# Designing a minibinder for a Streptomyces AraC/XylS-type protein

The target is an HTH araC/xylS-type domain-containing protein from Streptomyces.

Target sequence: MARPGGQSQFSARLTAKRADDSAVRRVMDAVTGDPAADHDLGSLARSAGLSTRHLGRLFRSRLGMTPGQYVEAVRTEAAQVLLEGSGHSIEEVARLAGFGSSETLRRVFQHRLGIAPTTYRARFRSTVTAPSPS

Starting binder sequence: QKKKKKKKKSKEEFKKYLEKQLKKYEELYEKFKAKGDNSYEFYKILRKIIILQFLLKQVEEEEKKK

This is the structural model for those sequences.
Amino acid sequence: MARPGGQSQFSARLTAKRADDSAVRRVMDAVTGDPAADHDLGSLARSAGLSTRHLGRLFRSRLGMTPGQYVEAVRTEAAQVLLEGSGHSIEEVARLAGFGSSETLRRVFQHRLGIAPTTYRARFRSTVTAPSPS
Amino acid sequence: QKKKKKKKKSKEEFKKYLEKQLKKYEELYEKFKAKGDNSYEFYKILRKIIILQFLLKQVEEEEKKK
Repeated sequence: MARPGGQSQFSARLTAKRADDSAVRRVMDAVTGDPAADHDLGSLARSAGLSTRHLGRLFRSRLGMTPGQYVEAVRTEAAQVLLEGSGHSIEEVARLAGFGSSETLRRVFQHRLGIAPTTYRARFRSTVTAPSPS
Repeated sequence: QKKKKKKKKSKEEFKKYLEKQLKKYEELYEKFKAKGDNSYEFYKILRKIIILQFLLKQVEEEEKKK
């Protein structure tokens, strides 16, 4: 692939990106805007204006994962932010991020990150609530 | 009384944390965009920005409640 095609490659990427990335963005916005909602494949495809087959192909080609894996990744990232920066209980974190239960959150954290949510919080919490001499 | 002040202070700290993280990832986004990067890493940065914006909106709406 030639370097002079950089502008051409950018233009082609932008054109395809506008069509497919609008659908990807709609799915991303739908999941992030209501992480606790049911995000089955049919619901995600409808929000993107695509067939389930097309959505699946798009996710594999653009992101290297299934739509369900994407939903799980988004929920995991939301939980990480909540654990890092808030004092919410593990149960509240699970509910707010859309896992439904602390048991599911724990299972997904073990699978994706190799550690429990409480361990993640202890390791990565950005807070001034560390013990003080008061 | 002390519990309420600590909880309000924690909410303010969480908001500042979110704003700091959002600025960080917006800068990363501009870096990747400037390089013409269209990788999975680029999409992960966009995803993080969207999540941070959502959480920040929730915190801001709770402030308006009280």

All structures and binding outcomes here are computed predictions, not laboratory measurements.

## 1. What does D37Q do in the binder's loop?

Result: Computed binding stays about the same. Neither aspartate nor glutamine keeps a lasting contact with the target, so the negative charge here seems to matter little. The starting design remains the parent sequence, on which the next candidate is built.

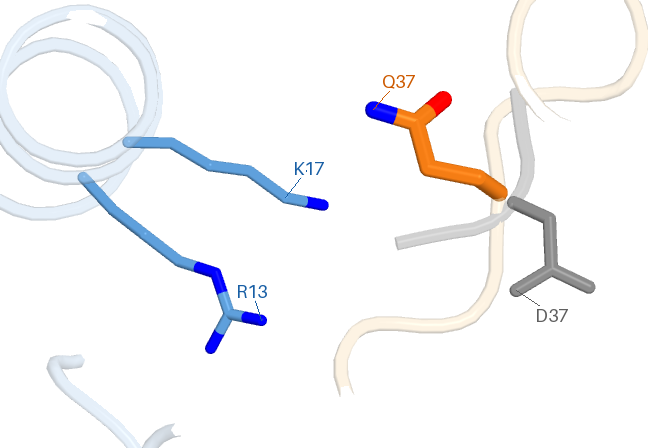
D37Q near target R13 and K17, with the old side chain in gray, the new one in orange and target residues in blue. Each close-up shows one of several predicted models, with close polar atoms joined by dashes; the text counts only contacts that most of the models share.

## 2. How does I51M fare in the binder's second helix?

Result: Predicted affinity decreases. I51 rests against target V74, E77 and A78, whereas the methionine candidate cannot be placed reliably. This helical surface may suit a compact, branched side chain better than a longer, flexible one. I51 stays.

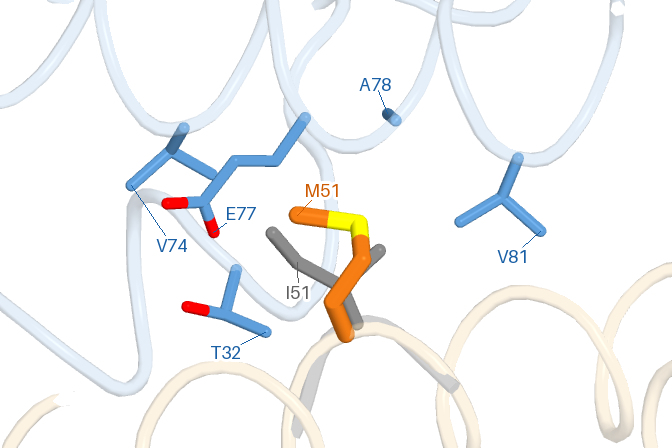
I51M with target T32, V74, E77, A78 and V81.

## 3. What follows from E13Q in the binder's first helix?

Result: The prediction is essentially unchanged. E13 only grazes target V128, and its neutral counterpart glutamine has no regular partner, so there was apparently little to lose. The substitution is not kept.

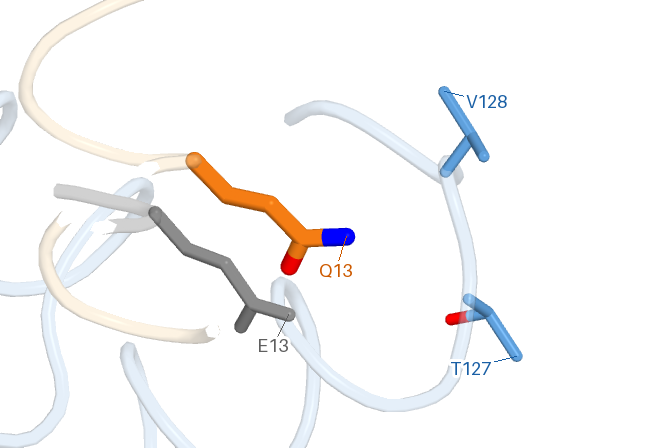
E13Q beside target T127 and V128.

## 4. What happens with D37S in the binder's loop?

Result: The candidate comes out about level in the prediction. Serine, like aspartate, has no persistent target contact. The binder shifts and its L55 meets target L82, but without a clear benefit. The parent sequence stands.

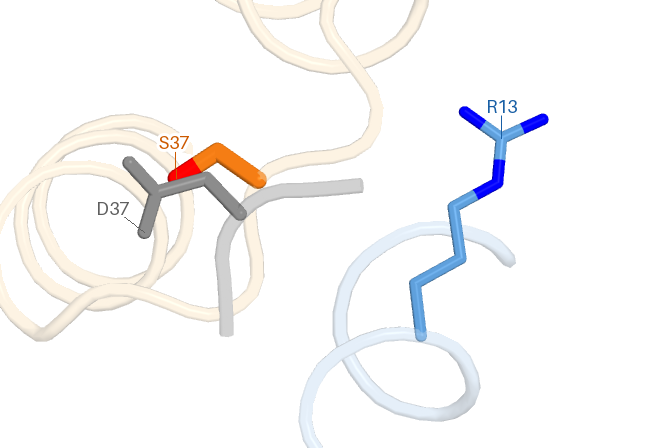
D37S near target R13.

## 5. What does L46V+R47P do to the binder's second helix?

Result: Computed binding goes down, and the binder's placement becomes uncertain. L46 has no stable target contact, but R47 lies against target Y70 and forms a salt bridge with target E77. Proline removes that charge and tends to disrupt helices, making R47P the likelier cause, though the pair does not isolate it. Neither is kept.

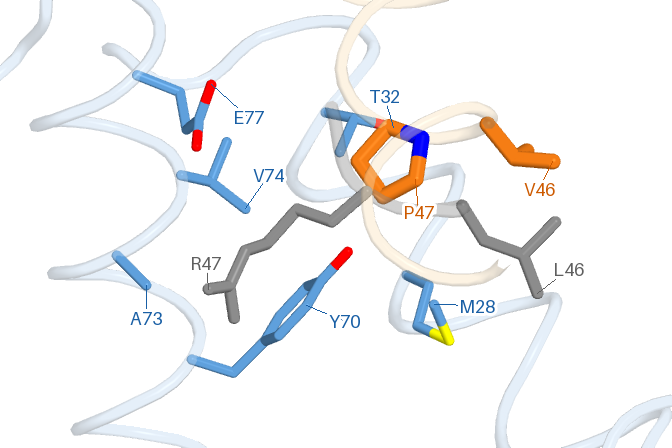
L46V+R47P with target residues including Y70, V74 and E77.

## 6. How does I51Q+F54Y fare in the binder's second helix?

Result: Predicted affinity decreases sharply, and no dependable bound arrangement emerges. In the parent sequence, I51 covers target V74, E77 and A78, while F54 covers target T32, G33 and P35. Both substitutions add polar groups at hydrophobic positions, and this candidate alone cannot separate their effects. The pair is dropped.

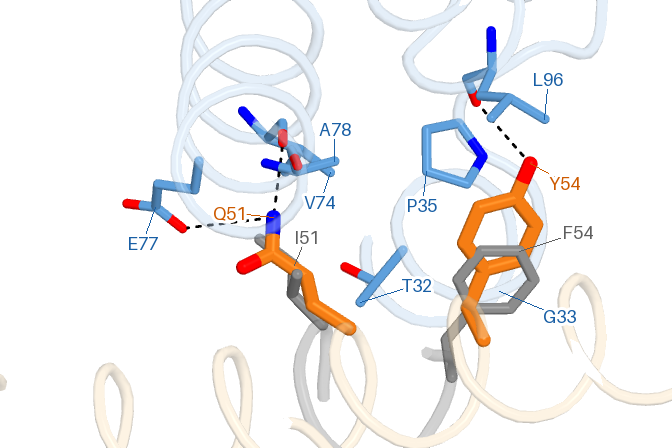
I51Q+F54Y with target residues including T32, P35, V74 and A78.

## 7. What does the binder substitution F54Y do alone?

Result: Computed binding goes up. The ring moves from target T32, G33 and P35 to the loop residues D34 and P35, and as the binder resettles, its L55 reaches target L82. Tyrosine keeps an aromatic face for the proline while adding a hydroxyl that may suit this partly polar loop.

The comparison also points to I51Q as the source of the previous loss, plausibly because burying an amide is costly. F54Y joins the parent sequence.

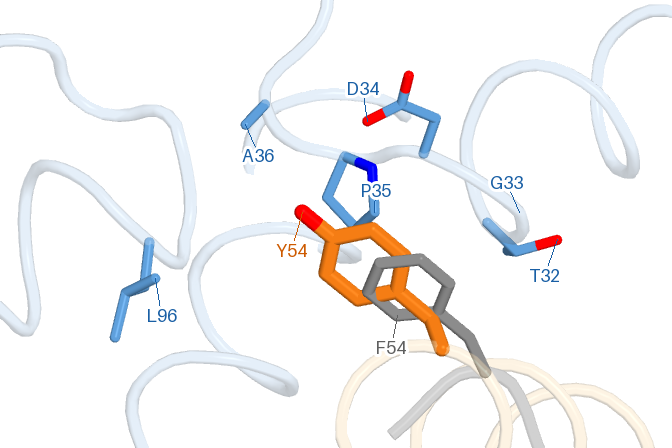
F54Y with target T32, G33, D34, P35, A36 and L96.

## 8. What is the effect of Y17F in the binder's first helix?

Result: This candidate comes out behind in the prediction. Y17 hydrogen-bonds to target E84 and lies against E84, G85 and S126. Phenylalanine still touches E84 and G85, but the hydrogen bond and the S126 contact disappear and the binder shifts. The hydroxyl appears useful, and Y17 is retained.

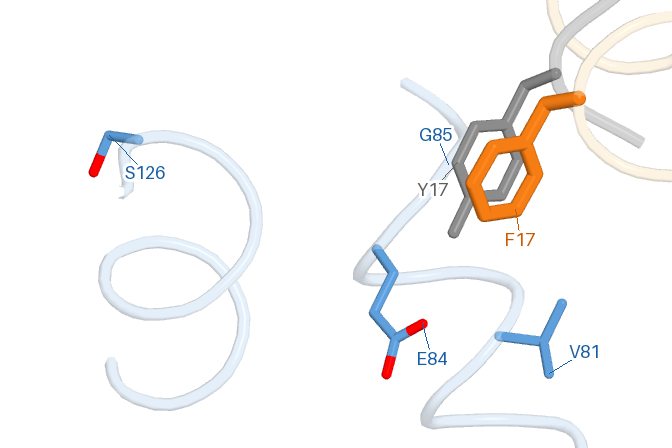
Y17F with target V81, E84, G85 and S126.

## 9. How does R47K compare in the binder's second helix?

Result: Predicted affinity decreases. In the current parent sequence, R47 touches target T32 and forms a salt bridge with target E77. Lysine does the same, so the contacts do not explain the preference for arginine. R47 stays.

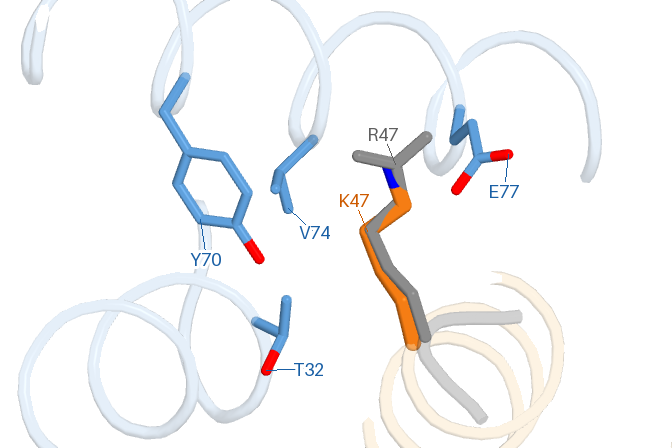
R47K with target T32, Y70, V74 and E77.

## 10. What happens with E13W in the binder's first helix?

Result: Computed binding goes down steeply. E13 now hydrogen-bonds to target T129, while the tryptophan candidate has no trustworthy placement. Since glutamine was tolerated earlier, the bulky ring is a likelier problem than the lost charge. The parent sequence is unchanged.

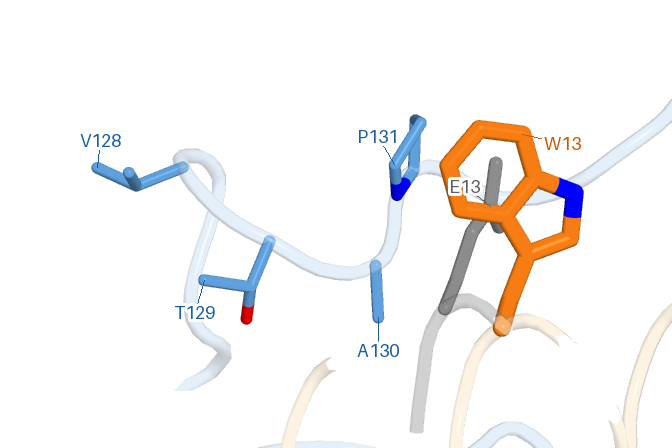
E13W with target V128, T129, A130 and P131.

## 11. What does N38L do in the binder's loop?

Result: The candidate falls behind in the prediction. N38 brushes target K17, whereas leucine finds no lasting partner, and binder Y43 loses its contact with target Y70. Asparagine often supports turns, so the effect may be indirect, through the loop's shape. N38 is retained.

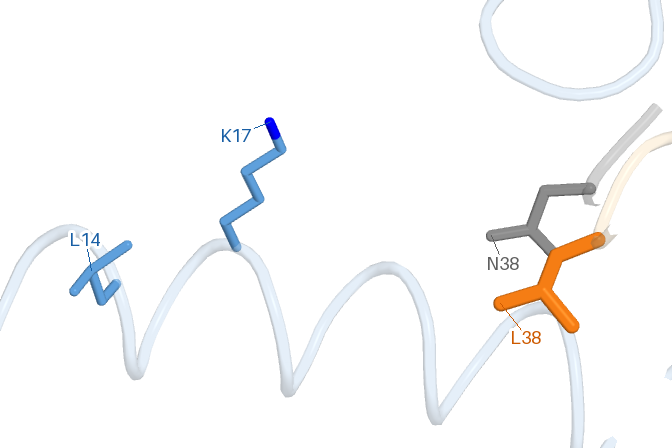
N38L near target L14 and K17.

## 12. How does E13D fare in the binder's first helix?

Result: Predicted affinity holds about steady. The shorter aspartate keeps the charge but trades the hydrogen bond to target T129 for a faint touch on V128, suggesting that this bond is dispensable. The substitution is not carried forward.

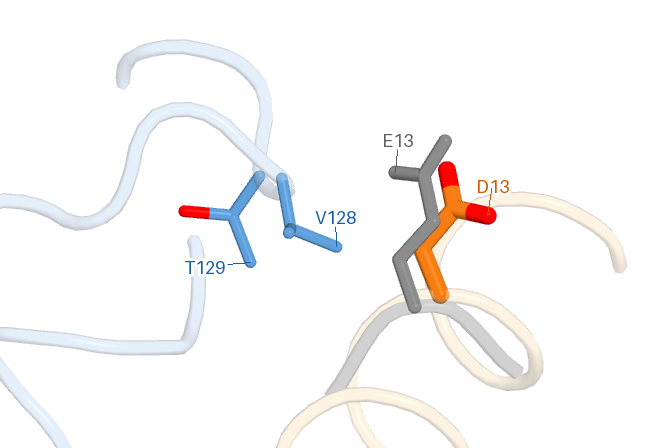
E13D beside target V128 and T129.

## 13. What follows from I50Y+I51Y in the binder's second helix?

Result: The pair comes out far behind in the prediction, with no reliable docked structure. I50 sits on target T32, and I51 on target V74, E77 and A78. Large rings may crowd these closely packed helices, although the loss cannot be assigned to either one. Both are discarded.

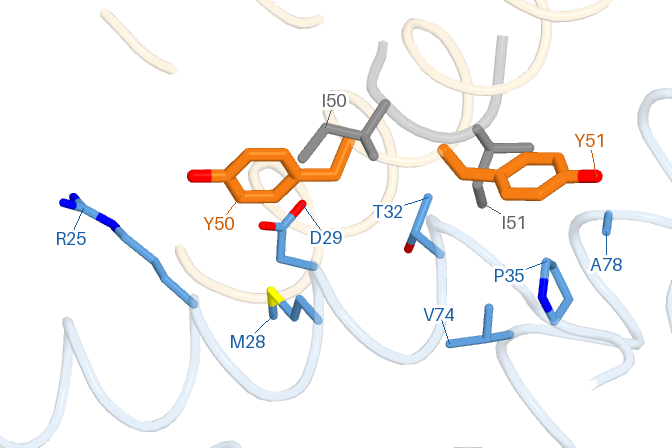
I50Y+I51Y with target residues including D29, T32, V74 and A78.

## 14. What is the effect of I50N in the binder's second helix?

Result: Predicted affinity increases. Isoleucine simply rests on target T32, while asparagine keeps that contact and adds a hydrogen bond to it. Threonine carries a hydroxyl as well as a methyl group, so a small amide is plausibly the better match. I50N enters the parent sequence alongside F54Y.

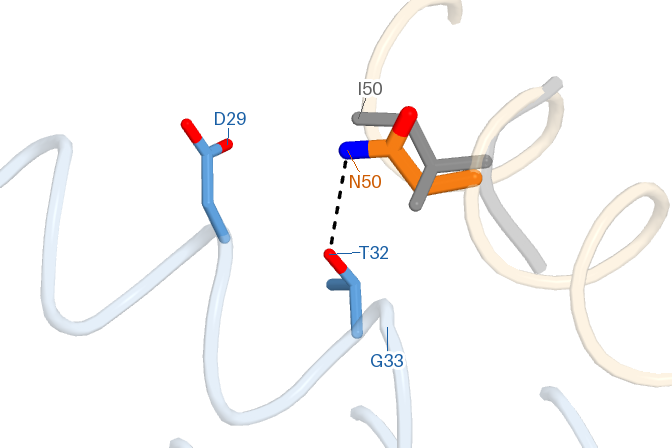
I50N with target D29, T32 and G33.

## 15. How does K48R compare in the binder's second helix?

Result: Computed binding hardly moves. Both side chains form a salt bridge with target E77, and arginine also reaches target V81 without evident gain. Either positive residue seems adequate here, and K48 stays.

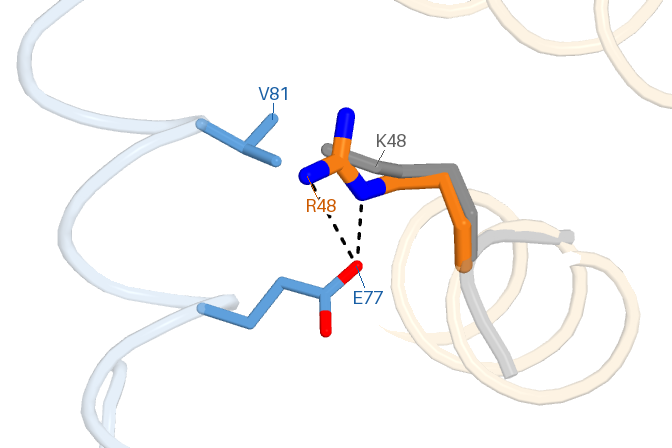
K48R with target E77 and V81.

## 16. What does E13S+Y54L do, with one substitution in each binder helix?

Result: Predicted affinity decreases greatly. In this parent sequence, Y54 lies on target D34 and P35 and hydrogen-bonds to the backbone of target L96. Leucine touches target G33 and P35 but cannot make that bond. S13 settles against target V128 and T129, where E13 only skimmed V128.

Other contacts rearrange too. Binder K48 loses its salt bridge with target E77 and binder F14 leaves target H88, while binder Y40 and Y43 gain target M65 and L63, respectively. Losing the tyrosine is the more plausible cause, but neither substitution is tested alone. Neither is kept.

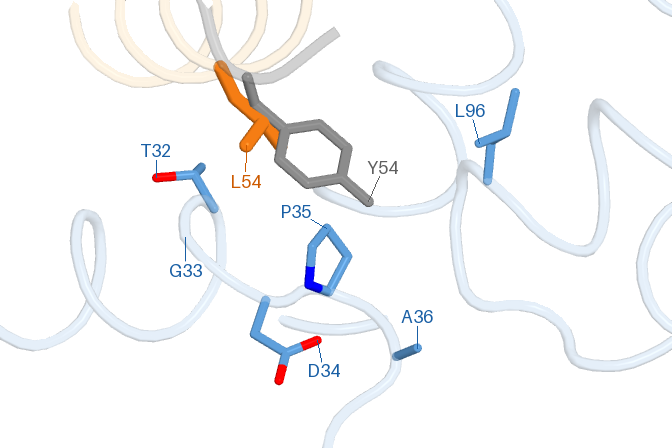
Y54L with target T32, G33, D34, P35, A36 and L96.

## 17. How does Y17F+E62M fare across the binder's two helices?

Result: The candidate roughly ties with the parent sequence in the prediction. F17 lies against target E84, G85 and S126 but lacks the hydrogen bond to E84. M62 lightly touches target H88, whereas E62 had no regular partner, and binder F14 loses its H88 contact.

Y17F alone lowered computed binding earlier, so E62M may compensate, but the parent sequence has also changed since then. The pair is not adopted.

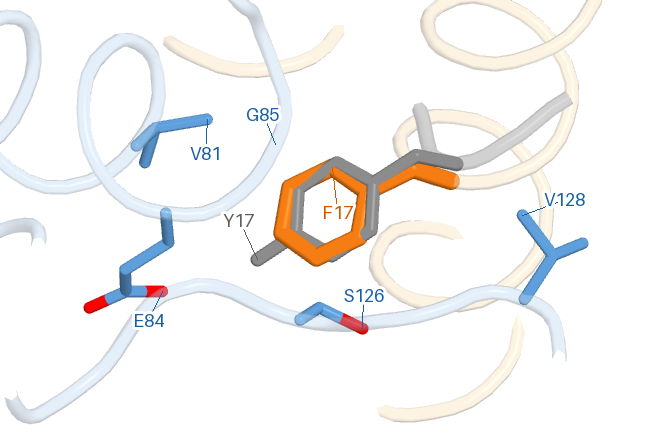
Y17F with target V81, E84, G85, S126 and V128.

## 18. What happens with K11L+K57R, in the binder's first and second helices?

Result: Computed binding goes up. Neither lysine has a sustained target contact, and nor does L11, but R57 hydrogen-bonds to the backbone of target G33. Arginine's long side chain and hydrogen-bond donors suit a backbone carbonyl, which may explain the gain. Leucine could also stabilize the first helix, so the credit cannot be divided. Both are carried forward.

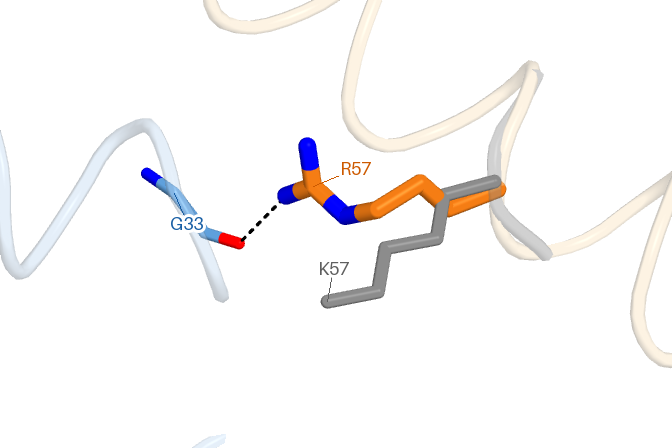
K57R beside target G33.

## What the predictions favor

The best design carries K11L+I50N+F54Y+K57R. It comes out far ahead of the starting design in the prediction, with a confidently modelled interface.

Final binder sequence: QKKKKKKKKSLEEFKKYLEKQLKKYEELYEKFKAKGDNSYEFYKILRKINILQYLLRQVEEEEKKK

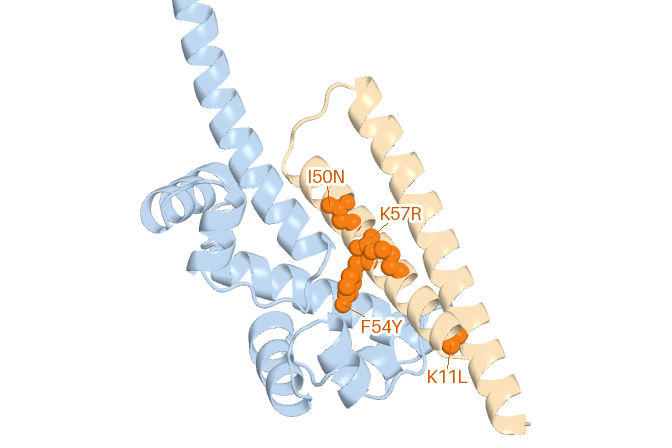
The final complex, with the target in pale blue, the binder in pale orange and side chains that differ from the start as orange spheres.

The predictions favor a hydrophobic center on the binder's second helix. I51 fits against target T32, V74, E77 and A78, and every candidate that replaces it has lower computed binding. Binder L52 and L55 cover target V81, with L55 also reaching L82, and binder F14 meets target L82, G85, S86 and H88. Those three binder positions are never varied, so their roles rest on the modelled contacts alone.

Around this center, the predictions favor side chains that combine packing with polar bonds. Binder position 54 does best as tyrosine, spanning target P35 and the L96 backbone. Position 50 does best as asparagine, which bonds to target D29 and T32 in the final model. Binder R47 and K48 pair with target E77, with arginine preferred at 47 and either positive residue accepted at 48. With less certainty, the predictions also favor binder Y17 for target E84 and binder R57 for the target's G33 backbone.

Binder position 37 tolerates glutamine or serine, and position 13 glutamine or aspartate. The predictions argue against tryptophan at 13, leucine at 38, lysine at 47, and longer or polar side chains at 51. On the evidence of paired substitutions only, they also discourage proline at 47, tyrosines at 50 and 51, and leucine at 54.